Side-chain swaps in a nanobody against PTS glucose transporter subunit IIA

The target, PTS glucose transporter subunit IIA from Ancrocorticia populi: MRNPPAREILNLGVFQSGEVMALTDKNNDPQAGEPANTIEVASPLAGKVIPLAEIPDGDFSSGGLGAGVGIDPTSRTVVAPDDGEVLLAFPTGHGVGLRLDSGVELLIHVGIDTINMQGKGFTIAVAQGERVSAGQTLITFDTQAIVGAGFSPITPITITNQAQFVGVEQAAAGEVAQGEGLLRVTPRA

The starting nanobody, numbered sequentially along its chain: QVQLVESGGGLVQAGGSLRLSCAASGFIYRSDIMGWYRQAPGKEREFVAAIRLITDITYYADSVKGRFTISRDNAKNTVYLQMNSLKPEDTAVYYCAVLRGRLSKGERRRMYWGQGTQVTVSS

In silico complex, binder last:
């Protein structure tokens, strides 16, 4: 898993001592519409959106693996949210990292501690370095096998290169369909 | 610390119904999953059904889909398993469980178990 450049987050002024938070003024303006240059990241699976802080994994919920959300899934497939390239395909099939053509690097991690299932219940359909198209199946997973083995199927979806952007916002609340807008990313001007 | 108390087990004829209850006490998180596992004599414990407390999303083993329904009391940490169209193959000790994720860095995943309630389905 790539270590995001935390120093660059601070230097890009999502951070600048209180003044970097001025770059989030648009995000804090309740009557402002979406900036014209935002990037929408579609949900790779269907389910109910879990705020990042509520993900039952302290490594994700602390934000240490990027800004994002969790999905409590109601579907059994993970699809590519947009055209891109596979940066990482976990050998056990429970996770994939993508670089989307928009420049967003996305980690999709099916379930919590599911590396310990040693691939049981997962089928990964892509390999590192492979090009993918929006809607292409990346992972098929068995939610009942995950819960049956004693693991949570909540699926973190995080932006691992968030330091290259000025902000990441949740674009969906409640339920989300596969392919529906999930995250909104504000690039640098 | 979590304590789980199952009730509602018993003897029923094939085709009948039972409703199991599980009351949880102690510290229960909204992110927890509560559910049911069962173990027949000489067999491994197997998953039956579960519900995520924060989302109410339900999970079912394929063998019980369409026959069993898990639900919960909105006000309490109690889950129910409505078991319809019971078959002799459903005979087992049914265990309530709470599945807890790693809630903070350094914590580990945990499973909490009840003592079980016997369900016997006679042909």
């Amino acid at each position: 898993m790539r270590n995001p450049p935390a120093r660059e987050i601070l230097n890009l002024g999502v951070f600048q001592s209180g003044e970097v938070m001025a770059l989030t003024d648009k995000n804090n303006d309740p009557q402002a519409g979406e900036p014209a240059n935002t990037i929408e990241v579609a949900s790779p699976l269907a389910g109910k959106v879990i705020p990042l802080a509520e993900i039952p994994d302290g490594d994700f919920s602390s934000g240490g693996l990027g800004a994002g959300v969790g999905i409590d899934p109601t579907s059994r497939t993970v699809v590519a949210p947009d055209d891109g390239e596979v940066l990482l395909a976990f050998p056990t099939g429970h996770g994939v990292g993508l670089r989307l053509d928009s420049g967003v690097e996305l980690l999709i991690h099916v379930g919590i501690d599911t590396i310990n299932m040693q691939g049981k219940g997962f089928t990964i359909a892509v390999a590192q370095g492979e090009r993918v198209s929006a809607g292409q199946t990346l992972i098929t997973f068995d939610t009942q096998a995950i819960v049956g083995a004693g693991f949570s199927p909540i699926t973190p979806i995080t932006i691992t290169n968030q330091a290259q952007f000025v902000g990441v916002e949740q674009a969906a609340a409640g339920e989300v369909a596969q392919g529906e807008g999930l995250l909104r990313v504000t690039p640098r001007a | 610390q979590v304590q789980l108390v199952e009730s509602g087990g018993g003897l029923v004829q094939a085709g009948g119904s039972l409703r199991l209850s599980c009351a949880a006490s102690g510290f229960i998180y909204r992110s927890d999953i509560m559910g049911w596992y069962r173990q027949a004599p000489g067999k491994e414990r197997e998953f039956v059904a579960a519900i995520r407390l924060i989302t109410d999303i339900t999970y079912y083993a394929d063998s019980v889909k369409g026959r069993f329904t898990i639900s919960r009391d909105n006000a309490k940490n109690t889950v129910y398993l409505q078991m319809n169209s019971l078959k002799p193959e459903d005979t087992a000790v049914y265990y309530c469980a709470v599945l807890r994720g790693r809630l903070s860095k350094g914590e580990r995943r945990r499973m909490y178990w009840g003592q079980g309630t016997q369900v016997t389905v006679s042909s």

All structures and binding outcomes here were predicted by computer, not measured.

The first mutant, L53→V in CDR2, left the nanobody a stronger predicted binder. Neither leucine nor valine made steady contact with the target, so the contacts did not explain the gain. This mutant became the parent sequence, the best design so far and the basis for further swaps.

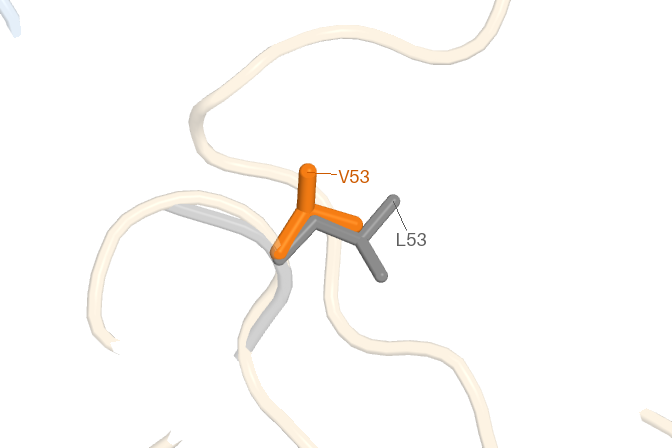
Close-up of L53→V, with the old side chain gray and the new one orange; target residues, blue in these views, are too distant to appear here. Each close-up shows one of several predicted models, with close polar atoms joined by dashes; the text goes by what most predictions agree on, which may be fewer bonds.

R52→L, also in CDR2, brought a predicted gain in complex formation. Arginine had formed a salt bridge with target D72 and a hydrogen bond with S152. Leucine gave up both, stayed against D72 and I154, and also reached P153. The nonpolar surface of target P153 and I154 may have suited a compact hydrophobic side chain better than a long charged one. The swap was kept.

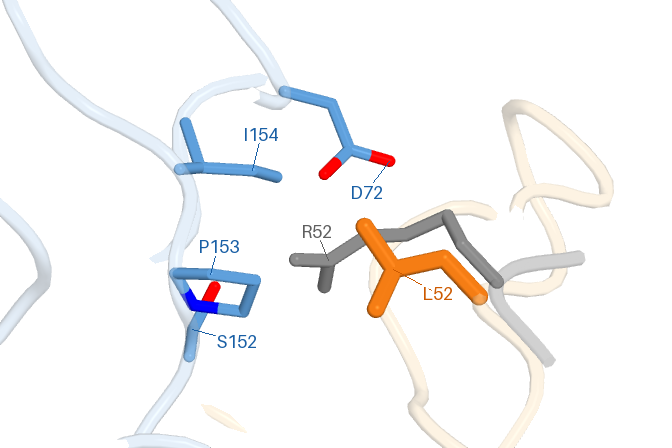
R52→L with target D72, S152, P153 and I154.

Predicted binding with I54→L + K105→R worsened. In CDR2, leucine kept isoleucine's contact with target I50 but lost the one with E54. In CDR3, where lysine had no steady partner, arginine lay against target G58 and paired with D59. A new salt bridge was thus no guarantee of a better interface, and neither swap was retained.

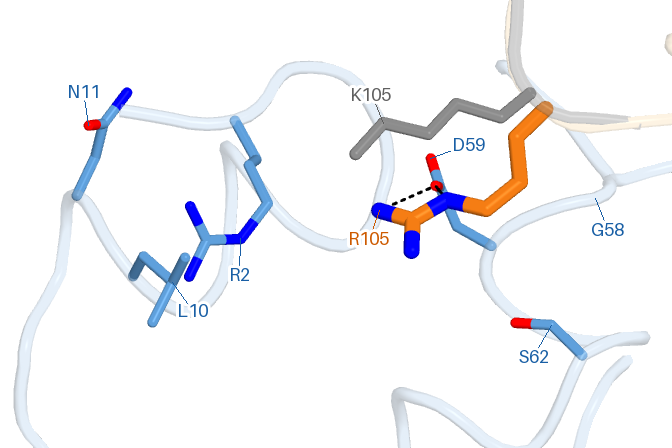
K105→R with nearby target residues, including G58, D59 and S62.

Following I57→S + G101→Q, the modeled complex was more stable. In CDR2, isoleucine had rested on target K48 and D72, whereas serine hydrogen-bonded to D72. In CDR3, glycine had only grazed target P56, while glutamine lay against P56 and S152 and bonded to the S152 backbone. Both swaps supplied polar partners for polar target atoms, so either could have helped. Both entered the parent sequence.

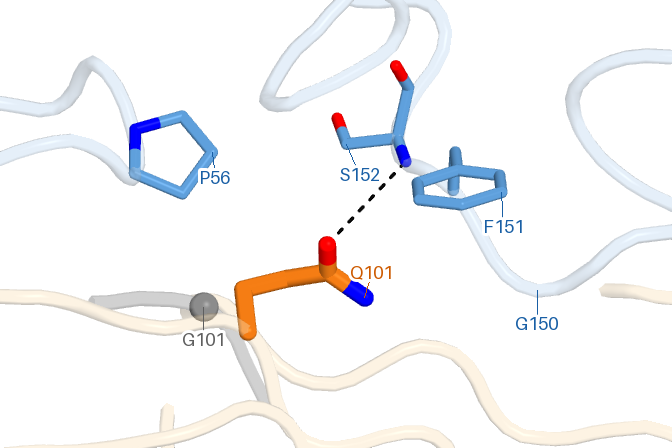
G101→Q with target P56, G150, F151 and S152.

The model suggested that I54→L + L99→N + K105→R tightened binding relative to the parent sequence. Arginine again paired with target D59, and this time L54 preserved the contact with target E54. In CDR3, asparagine sat against target G150 as leucine had. Two of these swaps had already lost as a pair, so the difference may have come from binder N99 or from the newly acquired S57 and Q101. All three swaps were carried forward.

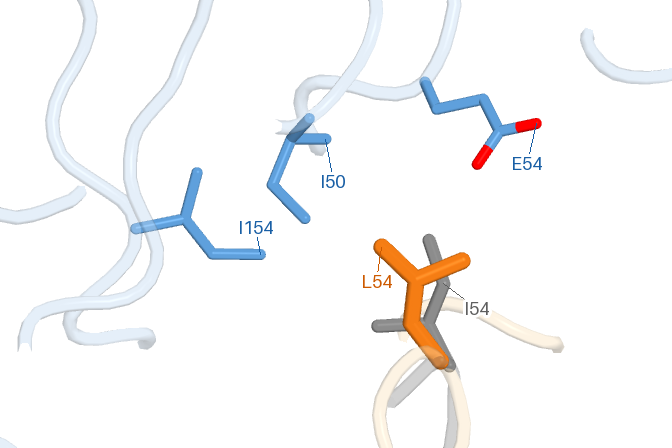
I54→L with target I50, E54 and I154.

R108→K in CDR3 left the nanobody an about equally good binder in the prediction. The swap preserved the positive charge, and neither side chain engaged the target steadily. A hydrogen bond between binder S57 and target K48 disappeared without evident cost. The parent sequence kept its arginine.

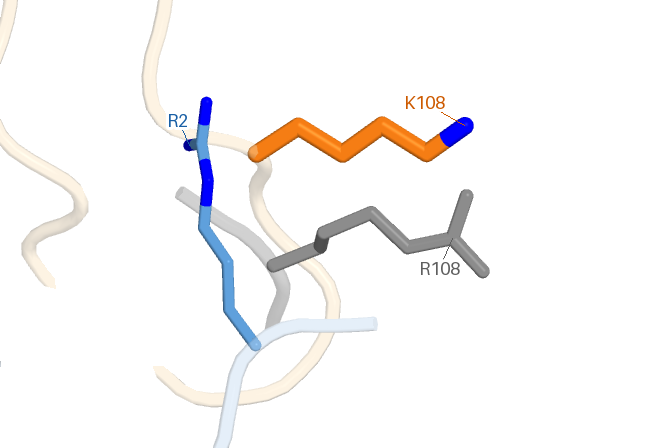
R108→K with target R2.

For L103→I + G106→S + M111→T, all in CDR3, the predicted consequence was a gain in complex formation. Isoleucine, like leucine, rested on target P56 and made a main-chain hydrogen bond with G58. Binder position 106 had no steady partner before or after, and threonine dropped methionine's faint contact with target G150. These contacts offered no clear explanation, though an effect on loop shape was possible. The mutant became the parent sequence.

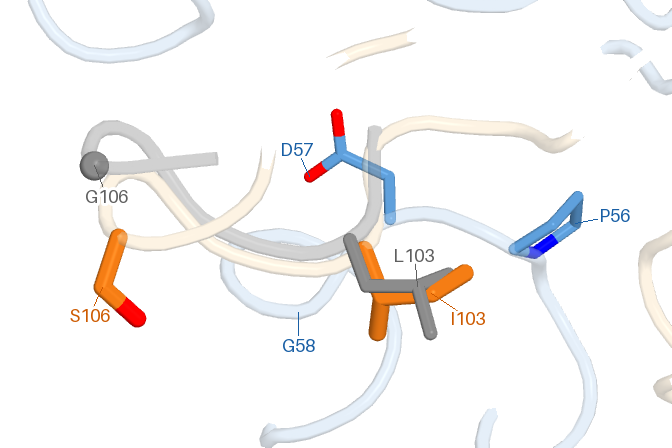
L103→I + G106→S with target P56, D57 and G58, the old binder overlaid on the new pose.

Computed binding with S57→I worsened. This reversion traded serine's hydrogen bonds with target K48 and D72 for simple packing against the same residues. Because it was made alone, it showed that serine was preferred here, probably because a small hydroxyl group suited those charged neighbors better than a hydrocarbon did. Serine stayed.

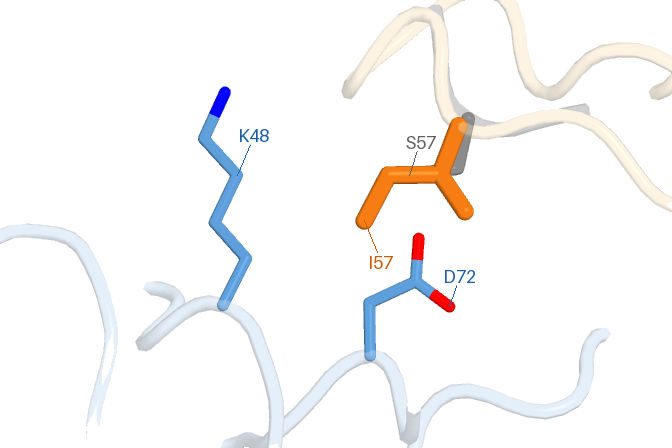
S57→I with target K48 and D72.

Following L54→I + T55→I + R109→G, the predicted complex was much less stable. Binder position 54 still touched target E54. Beside it in CDR2, isoleucine packed against target I50 and D72 but lost threonine's hydrogen bond to D72 and its main-chain bond to K48. In CDR3, arginine had lain against target D113 and F151 and bonded to the G150 backbone, whereas glycine merely brushed R2. Either set of losses could have been costly, and the mutant was dropped.

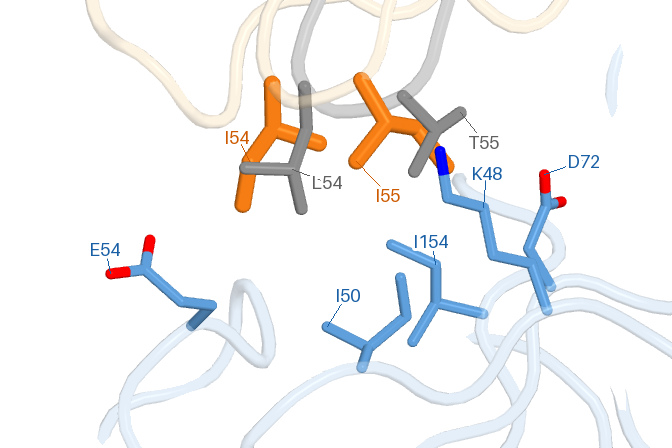
L54→I + T55→I with target K48, I50, E54, D72 and I154.

The modeled complex indicated that L52→F + Y59→K + R105→Y greatly loosened binding. Phenylalanine kept target P153 but exchanged I154 for V147. At CDR2 position 59, lysine turned tyrosine's hydrogen bond with target D72 into a salt bridge and bonded to the P73 backbone, but lost P153. Binder Y105 touched target P4 and offered D59 only a hydrogen bond in place of a salt bridge. Binder T55 and S57 also lost their bonds to target K48, suggesting that CDR2 had been unsettled. None of the swaps was kept.

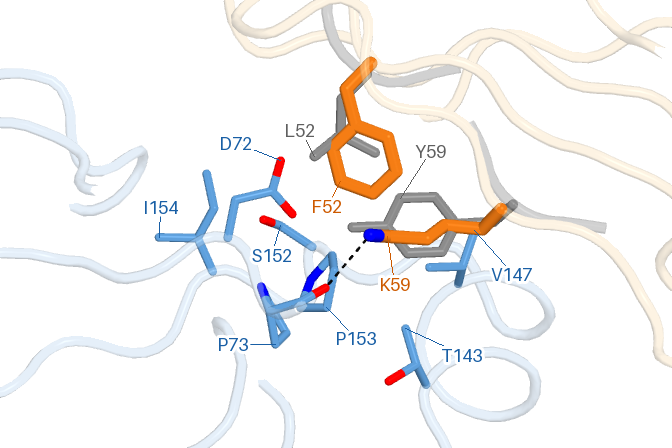
L52→F + Y59→K with target D72, P73, V147, P153 and I154.

S57→T + R102→E + I103→A left the nanobody about as good a predicted binder as the parent sequence. Threonine kept a hydrogen bond to target D72, though not to K48. In CDR3, where arginine had touched target P5, glutamate paired with R2 but sat near the like-charged D113. Alanine preserved the contacts with target P56 and G58. Elsewhere, binder R109 gained a salt bridge to target D113, while binder R105 lost its bridge to target D59. Gains and losses may have canceled, and the parent sequence stood.

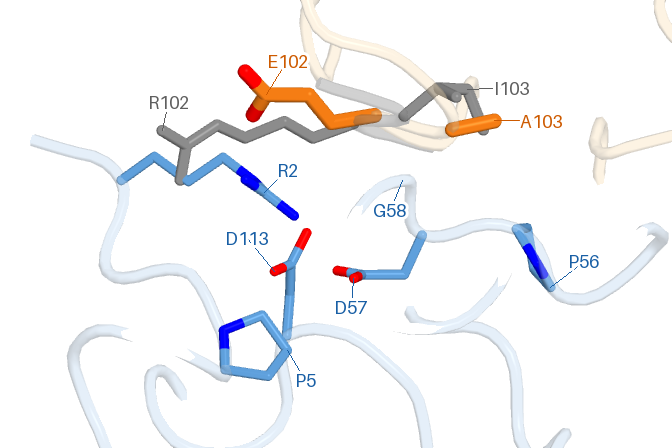
R102→E + I103→A with target R2, P5, P56, G58 and D113.

Y59→I made essentially no difference to predicted complex formation. Tyrosine had hydrogen-bonded to target D72 and covered T143, V147 and P153, while isoleucine touched only the helix residues Q144 and V147. The ring and its hydroxyl therefore seemed dispensable, at least with another hydrophobic group against that helix. The swap was not adopted.

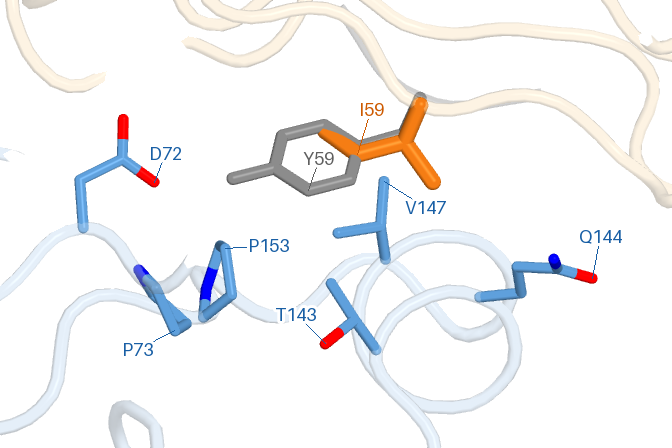
Y59→I with target D72, T143, Q144, V147 and P153.

Predicted binding with S57→V + R105→Y + R109→W worsened sharply. Valine touched target D72 but lacked serine's hydrogen bonds, and tyrosine exchanged the salt bridge with target D59 for contact with P4. Tryptophan lay against target R2 and F151, losing arginine's contact with D113 and its bond to the G150 backbone. Added hydrophobic surface apparently could not replace the polar links lost at all three sites. The mutant was set aside.

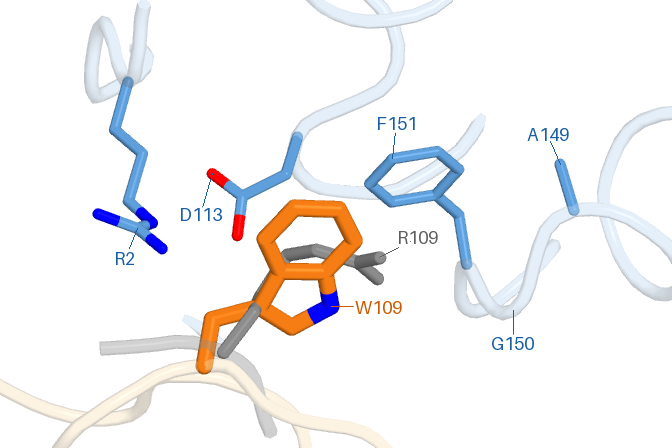
R109→W with target R2, D113, G150 and F151.

Following L54→V + S57→N + Y59→F, the computed complex was less stable. The shorter valine only skimmed target E54 and I154. Asparagine bonded to target D72 but not K48, and phenylalanine retained tyrosine's packing without its bond to D72. Since isoleucine had been tolerated at binder position 59, the missing hydroxyl alone seemed an unlikely cause, though no swap could be singled out. The parent sequence was unchanged.

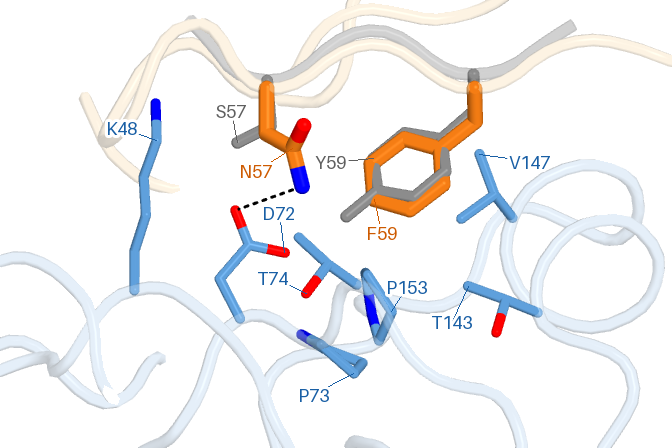
S57→N + Y59→F with target K48, D72, T143, V147 and P153.

According to the model, T55→K + R102→W loosened binding. Lysine kept the main-chain bond to target K48 and lay along K48 and I50, but lost threonine's hold on D72. Tryptophan touched target R2 instead of P5, and neighboring binder I103 lost its main-chain bond to target G58. Either lost hydrogen bond might have mattered, and both swaps were discarded.

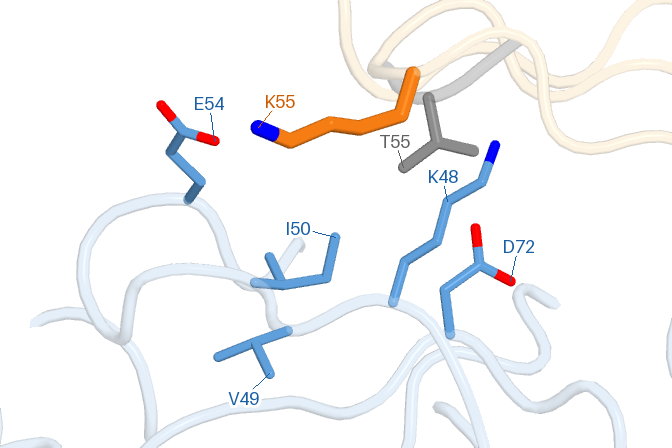
T55→K with target K48, I50, E54 and D72.

Q101→E + R109→L left the nanobody a far weaker predicted binder. Glutamine had bonded to the backbone of target G150 and S152. Glutamate, lacking the amide hydrogen-bond donor, lost both bonds and brought a negative charge near target D113. Leucine touched target G150 and F151 but could not reproduce arginine's hydrogen bond, and binder I103 again lost its bond to target G58. Removing two donors beside the same loop was a plausible cause. The parent sequence was retained.

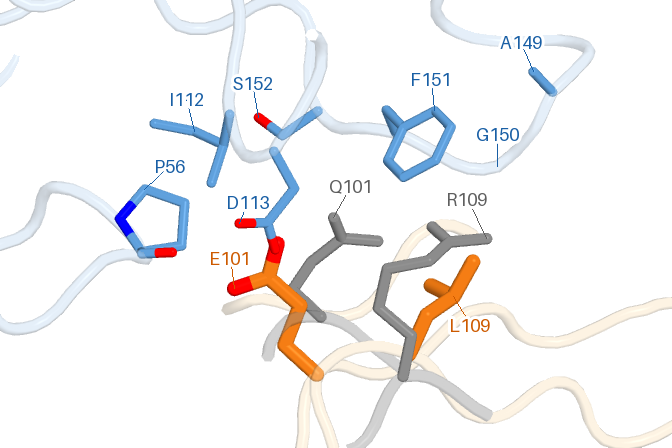
Q101→E + R109→L with target D113, G150, F151 and S152.

With L54→A + N99→R + R105→L, the predicted result for complex formation was a loss. Alanine no longer reached target E54, and leucine touched target P4 instead of pairing with D59. Binder R99 kept asparagine's contact with target G150 and added hydrogen bonds to the backbone of G148 and A149, but these evidently did not make up for the other changes. The swaps were not carried forward.

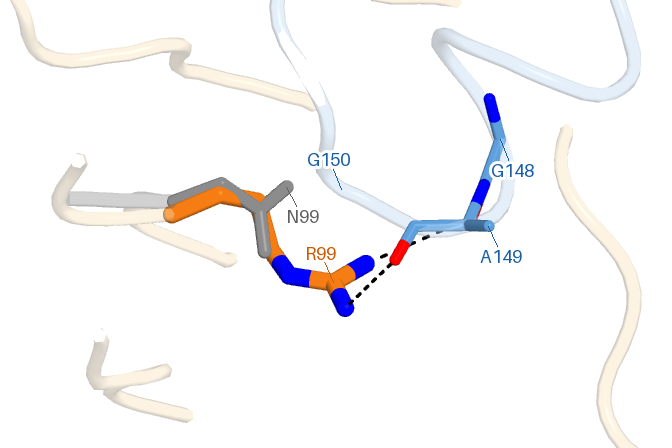
N99→R with target G148, A149 and G150.

The best design overall was the parent sequence established by the seventh mutant. It carried R52→L + L53→V + I54→L + I57→S + L99→N + G101→Q + L103→I + G106→S + K105→R + M111→T, and was predicted to bind far better than the starting nanobody, with a confidently modeled interface.

Its sequence: QVQLVESGGGLVQAGGSLRLSCAASGFIYRSDIMGWYRQAPGKEREFVAAILVLTDSTYYADSVKGRFTISRDNAKNTVYLQMNSLKPEDTAVYYCAVNRQRISRSERRRTYWGQGTQVTVSS

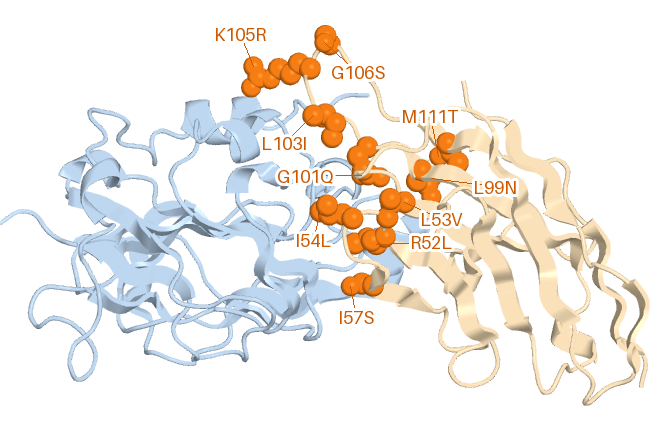
The whole final complex, with the target pale blue, the binder pale orange and side chains that differ from the start as orange spheres.

The predictions favored small hydroxyl side chains facing the target's strand residues K48 and D72, supplied by binder T55 and S57. Isoleucine at 57 was a loss on its own, and both mutants that replaced T55 fared worse. On the neighboring nonpolar surface, binder L52 was favored over arginine against target P153 and I154. Binder position 59 accepted tyrosine or isoleucine against target V147, while framework Y37 and F47 covered the end of that helix. Binder L54 reached target E54, and shorter replacements appeared only in losing mutants.

Along the target's G150 to S152 loop, the predictions favored hydrogen-bond donors that could reach the backbone, namely binder Q101 and R109. Every mutant lacking R109 was predicted to bind far worse, although each carried other swaps too. Binder I103 held target P56 and G58, with alanine tolerated in one combination. Binder R105 supplied a positive partner for target D59, though that salt bridge was neither sufficient for a gain nor always needed.

The changes to avoid, on these predictions, were hydrophobic or bulky replacements for binder T55 and S57, removal of R109, and an acidic residue at binder position 101 near target D113. Most of these came in groups, so they were warning signs rather than proven individual causes.